Interviewer: The target is a carrier domain-containing protein from Actinomycetes.

Target sequence: MNTVEELCTLISSKITWGRGEEPQQLSPDTPLLEQGLLDSLSIMQIVAALDAQAGIVLPDTEIVAANFRSPQALWGVVENIRAGAAL

Starting minibinder: SIPARRAEGAKVLAEFNKKKRALLAKVRKLSAGEKRANREELLAEFKKVADFLLNFFQRVVASPEKDPELINIIFYALYLAMKEFLEAMQ

Computed backbone of the complex, before any changes:
Amino acid sequence: MNTVEELCTLISSKITWGRGEEPQQLSPDTPLLEQGLLDSLSIMQIVAALDAQAGIVLPDTEIVAANFRSPQALWGVVENIRAGAAL
Amino acid sequence: SIPARRAEGAKVLAEFNKKKRALLAKVRKLSAGEKRANREELLAEFKKVADFLLNFFQRVVASPEKDPELINIIFYALYLAMKEFLEAMQ
């Protein structure tokens, strides 16, 4: 995973969209929490997909609302983890 | 107000945890076969419990009186509950 747009795609794929509703294309600035886009399942699935698909293991200390308020906010955490894991 | 919202939050969280514990106890008594046979029903039951807390979360997030401490407590509780449920369903 190399771009915030790829993260937007990942997040969108874990959102439970409404009945008959197609997945919305997200932008880095989409206010995920304020628009009520995340539920308990989607939060867990995003965390799991970052590990399984991108090799990004979020510590529990990073599972906070501020980091999930938008794709851009979560991307900052992903970048910090990648920088710390570059061995 | 923030003090009133936090008092309501404590009550909502206590009720949520009571509902969550009851569902987890039910799931933990099931055999692997029973979990598989009832997976959709059990997930729907969990969703009702999680939505109880999620509905309050949305009101807190939408509030002009931002309370990041309460928001983070509820956010983590939602995440942890789904993790606990999926672990119990294994």

Designer: Every structure and outcome here is a computer prediction, not a laboratory measurement.

Interviewer: What does p.Leu78Thr do, in the binder's third helix?

Designer: It scores below the starting design, which remains our reference, the best so far. Leu78 rests against the target's Ser40 and hydrogen-bonds to it through the backbone. The shorter threonine still touches Ser40 but loses that bond, and the binder's Val61 parts from target Leu33.

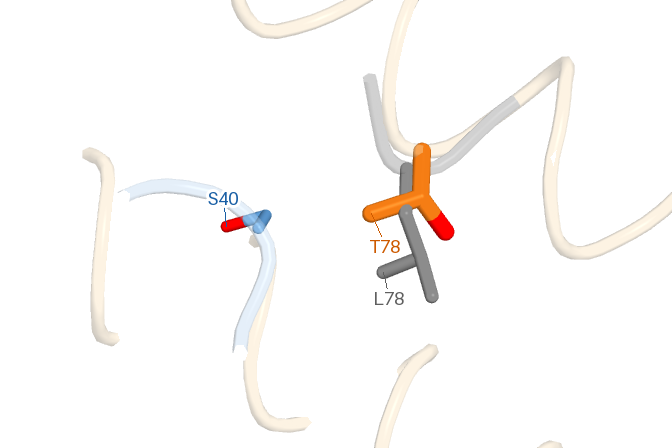
Close-up of p.Leu78Thr, with the old side chain gray, the new one orange and target Ser40 blue. In every panel, a dashed line is a polar contact in that particular model; the discussion ignores those that don't recur across predictions.

Interviewer: And p.Leu54Gln, in the second helix?

Designer: A predicted gain, so this variant becomes the reference. Leucine only lies against the target's Asp39. Glutamine keeps that contact and hydrogen-bonds to the backbone of target Leu38, while the binder's Gln58 gains a bond to the backbone of target Leu33. This target loop seems to suit a polar partner.

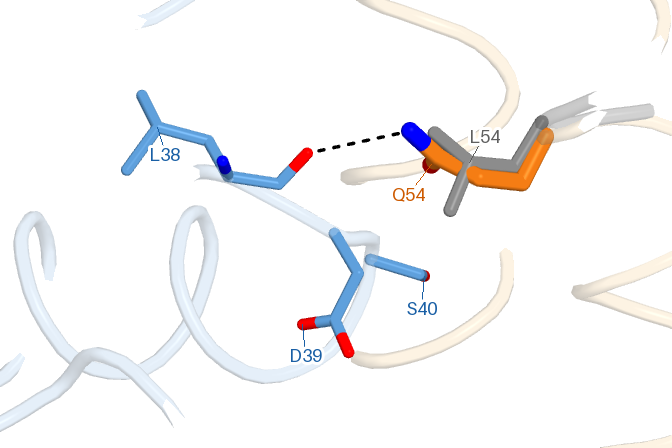
The p.Leu54Gln swap beside target Leu38, Asp39 and Ser40.

Interviewer: How does p.Asn72Ile fare, in the third helix?

Designer: It scores far below the reference. Asn72 hydrogen-bonds to the backbone of the target's Ala65, which isoleucine's hydrocarbon side chain cannot do. The variant has no reliable placement on the target, so blaming that bond is an inference.

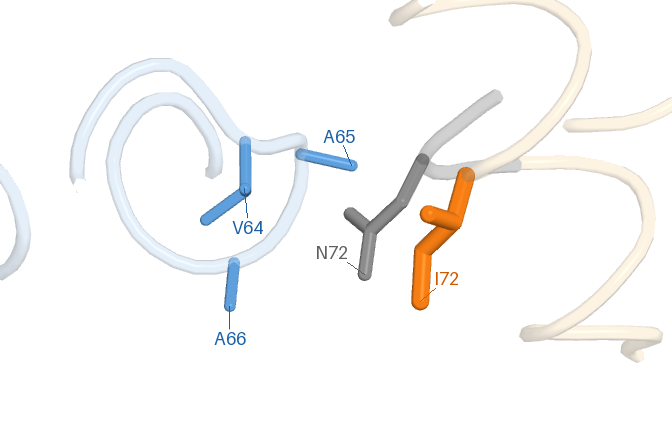
The p.Asn72Ile swap with target Val64, Ala65 and Ala66.

Interviewer: What about p.Tyr79Phe, on the same helix?

Designer: That is a predicted loss. Tyr79 sits against the target's Ile43, Met44, Val47 and Ile63. Without its hydroxyl, the ring loses Val47, and the binder's Tyr76 loses its hydrogen bond to target Asp60. Tyrosine's extra reach may help seat this stretch of helix.

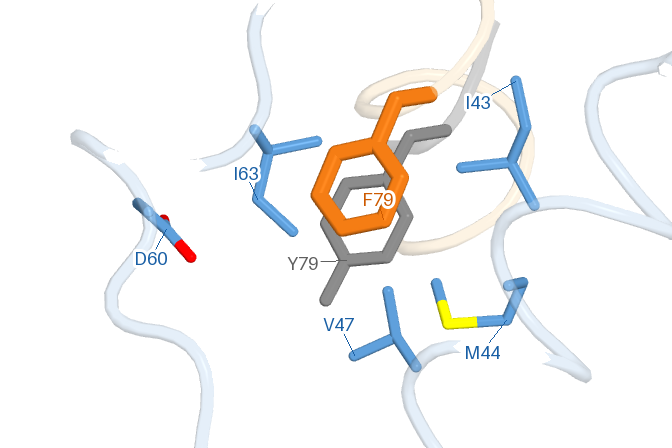
The p.Tyr79Phe swap among target Ile43, Met44, Val47, Asp60 and Ile63.

Interviewer: And p.Phe75Val, one turn back?

Designer: A large predicted loss. Phe75 nestles among the target's Leu33, Ile43, Ile63, Val64, Ala65 and Phe68. With valine, the binder cannot be placed with confidence. Such a small side chain probably leaves much of this hydrophobic pocket empty.

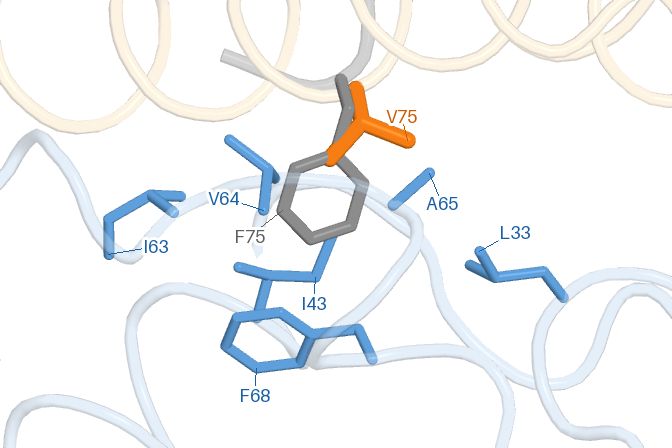
The p.Phe75Val swap among target Leu33, Ile43, Ile63, Val64, Ala65 and Phe68.

Interviewer: Back on the second helix, what does p.Gln54Lys do?

Designer: It scores above the reference and takes its place. Lysine stays against the target's Asp39, while its hydrogen bond goes to the backbone of target Gly36 instead of Leu38. Its length may help it reach along the loop. A positive charge could also suit the nearby aspartate, though no salt bridge is predicted.

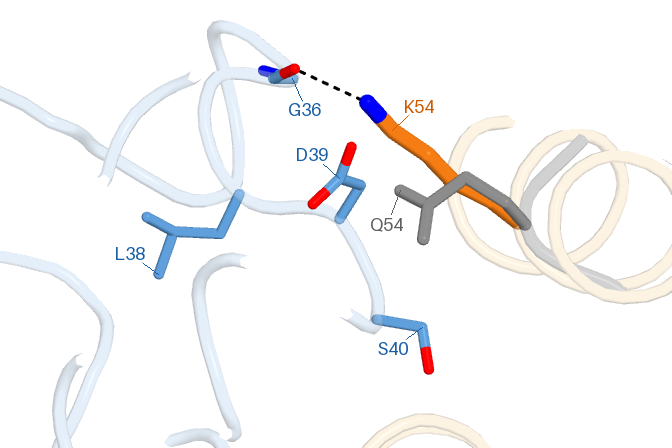
The p.Gln54Lys swap beside target Gly36, Leu38, Asp39 and Ser40.

Interviewer: How about p.Phe75Trp?

Designer: This variant falls far below the reference. Tryptophan keeps phenylalanine's partners and adds target Leu38, and the binder's Lys83 meets target Met44. But binder Phe57 leaves target Leu33, binder Tyr76 no longer rests on target Asp60, and binder Leu78 loses its bond to target Ser40. The bigger ring may wedge the surrounding surfaces apart.

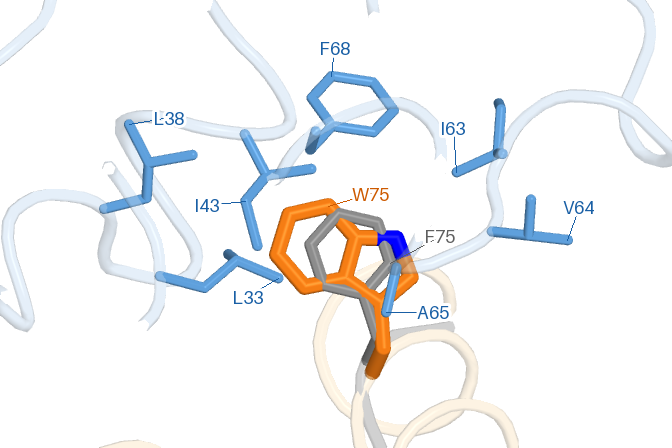
The p.Phe75Trp swap among target Leu33, Leu38, Ile43, Ile63, Val64, Ala65 and Phe68.

Interviewer: What happens with p.Lys54Gly?

Designer: The predicted loss is large. With no side chain, glycine gives up both the bond to target Gly36 and the contact with Asp39. The binder's Asn72 also leaves target Val64, and its Leu78 loses the bond to target Ser40. Losing the hold on the loop is a likely cause, and glycine may loosen the helix too.

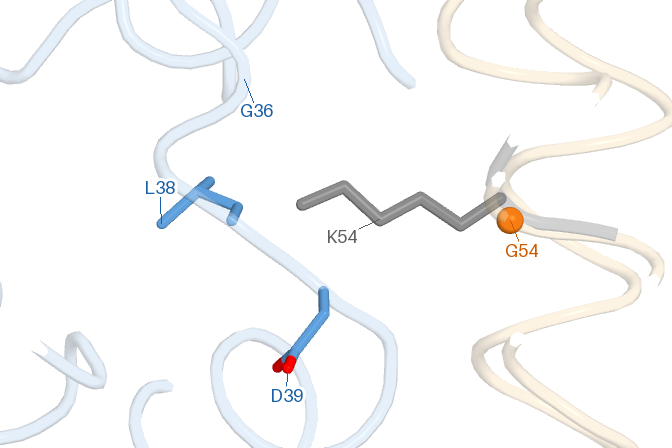
The p.Lys54Gly swap beside target Gly36, Leu38 and Asp39.

Interviewer: And p.Lys47Thr, earlier in the second helix?

Designer: It scores far below the reference. Lys47 only grazes the target's Asp39, threonine makes no lasting contact, and binder Leu78 stops resting against target Ser40. These small changes don't explain so large a drop, although losing a positive charge near Asp39 might contribute.

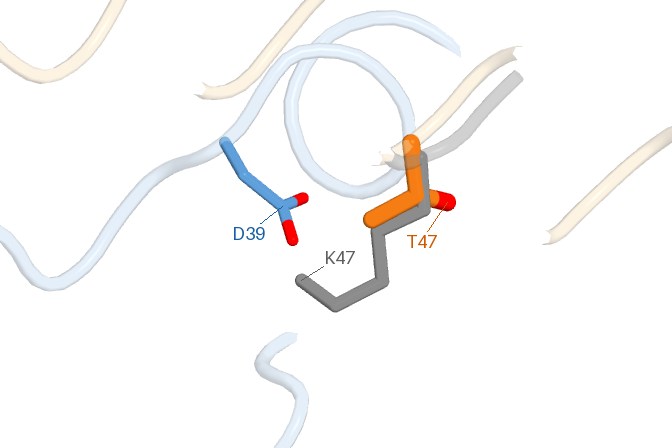
The p.Lys47Thr swap near target Asp39.

Interviewer: What does p.Ala10Glu do, in the first helix?

Designer: It scores about level, so the reference keeps alanine. Neither residue has a steady partner on the target, which probably explains why the new charge is tolerated. Elsewhere, the binder's Lys83 replaces its Leu86 against target Met44.

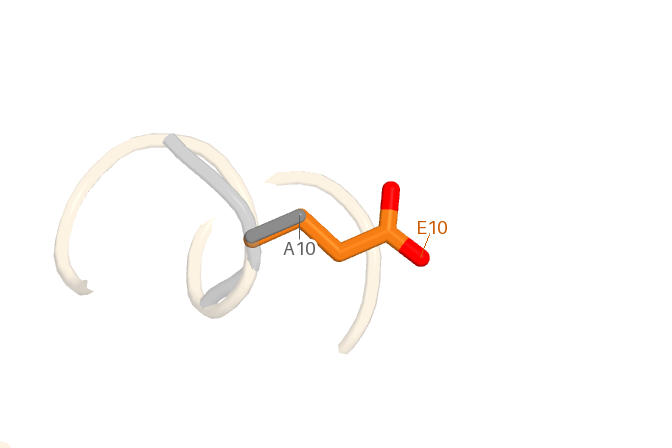
The p.Ala10Glu swap, with no target residue close enough to draw.

Interviewer: How does p.Phe75Leu fare?

Designer: It brings a large predicted loss, with no dependable model of the complex. Leucine is hydrophobic but lacks phenylalanine's broad, flat ring. Taken with valine and tryptophan, it suggests that the pocket around target Ile43 and Phe68 selects for size and shape as well as greasiness.

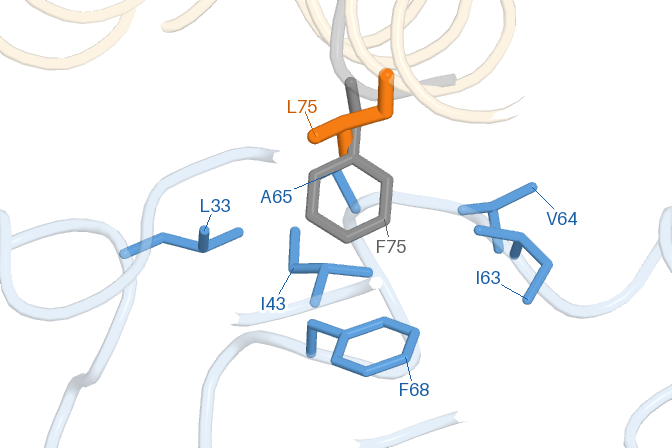
The p.Phe75Leu swap among target Leu33, Ile43, Ile63, Val64, Ala65 and Phe68.

Interviewer: And next door, p.Tyr76Gln?

Designer: Essentially a tie, and the reference stands. Tyr76 hydrogen-bonds to the target's Asp60 and lies against it and Ile63, whereas glutamine just brushes Ile63 and Val64. Binder Val61 also loses target Glu34, and binder Leu78 loses target Ser40. However, the binder's Lys83 gains a salt bridge to target Asp60 and a contact with Met44, which may compensate.

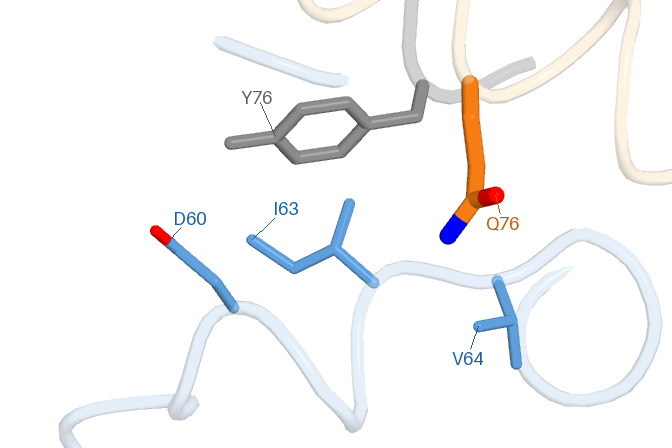
The p.Tyr76Gln swap beside target Asp60, Ile63 and Val64.

Interviewer: What about p.Asn72Trp?

Designer: It lands far below the reference. Asn72 touches the target's Val64 and bonds to the backbone of Ala65, while the tryptophan variant finds no convincing position on the target. As with isoleucine, a bulkier, greasier side chain seems a poor substitute for a small amide facing exposed backbone.

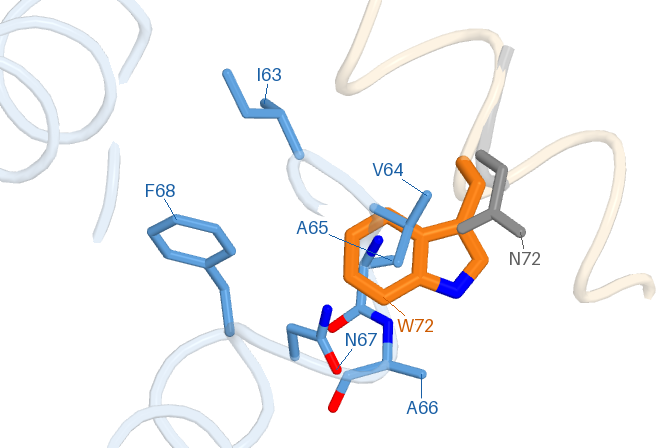
The p.Asn72Trp variant laid onto the reference's pose, with target Ile63, Val64, Ala65, Ala66, Asn67 and Phe68.

Interviewer: In the second helix, what does p.Gln58Ser do?

Designer: The result is a predicted loss. Gln58 hydrogen-bonds to the backbone of target Leu33. Serine is also polar, but it makes no steady contact, presumably because it is too short. Binder Val61 picks up target Leu33, while binder Asn72 slips off target Val64.

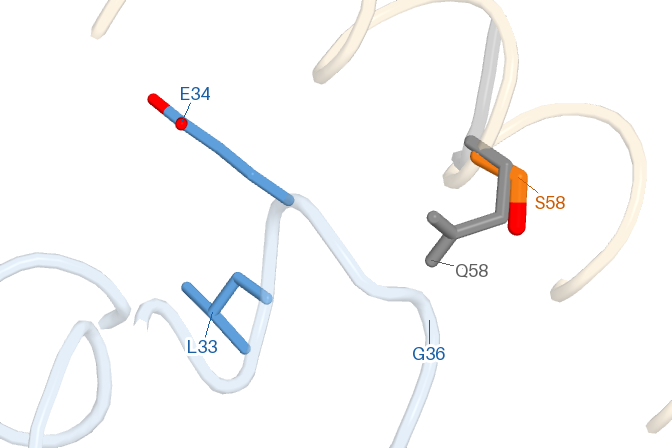
The p.Gln58Ser swap near target Leu33, Glu34 and Gly36.

Interviewer: And p.Met82Gly, in the third helix?

Designer: A large predicted gain makes this the new reference. Met82 lies against the target's Ser40, Leu41 and Met44. Glycine trades that packing for a backbone hydrogen bond to Ser40. The binder's Phe46 now meets target Ser40 and Leu41, and binder Lys54 settles against target Gly36, although binder Leu86 leaves target Met44. Methionine's bulk may have been preventing a closer approach.

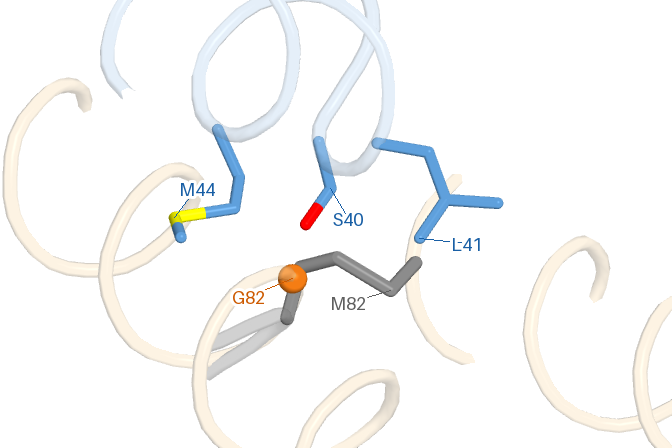
The p.Met82Gly swap beside target Ser40, Leu41 and Met44.

Interviewer: What happens with p.Tyr79Val?

Designer: It scores far below that reference. Valine keeps the target's Ile43 and Ile63 but loses Met44 and Val47, so, as with phenylalanine, reach appears to matter. Elsewhere, binder Lys47 gains a salt bridge to target Asp39, but binder Asp51 brings a like charge near it. Binder Gln58 shifts its bond from the backbone of target Leu33 to that of Glu34, binder Asn72 leaves target Val64, and binder Lys54 loses a bond to target Leu38 that it makes in this reference.

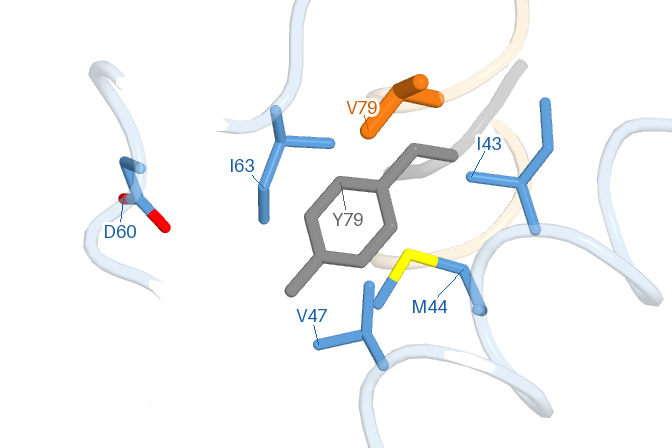
The p.Tyr79Val swap among target Ile43, Met44, Val47, Asp60 and Ile63.

Interviewer: Which design comes out best overall?

Designer: The one with lysine in place of Leu54 and glycine in place of Met82. It scores far above the start, and its interface is predicted with confidence.

Final sequence: SIPARRAEGAKVLAEFNKKKRALLAKVRKLSAGEKRANREELLAEFKKVADFLKNFFQRVVASPEKDPELINIIFYALYLAGKEFLEAMQ

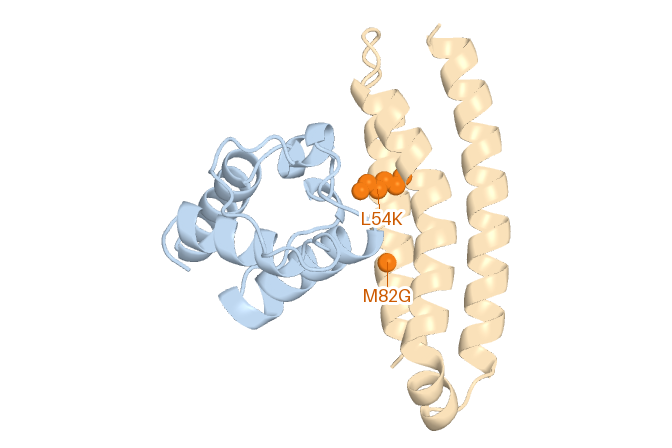
The whole final complex, target pale blue and binder pale orange, with the changes p.Leu54Lys and p.Met82Gly as orange spheres.

Interviewer: So what does this target want from a binder?

Designer: The predictions favor an aromatic center on the binder's third helix: phenylalanine at 75 for the hydrophobic pocket, and tyrosine at 79 reaching target Met44 and Val47. Around it, they favor polar side chains that bond to the target's backbone: a compact asparagine at 72, a longer glutamine at 58, and lysine at 54 along the target's Gly36 to Asp39 loop. At binder position 82 they prefer glycine to methionine, apparently to make room for target Ser40. They also favor keeping the binder's Leu78 and Lys47, though the lysine's role is unclear.

They disfavor smaller or larger residues at 75, shorter ones at 58 and 79, hydrophobic bulk at 72 and glycine at 54. Positions 10 and 76 each tolerate the one swap tried there.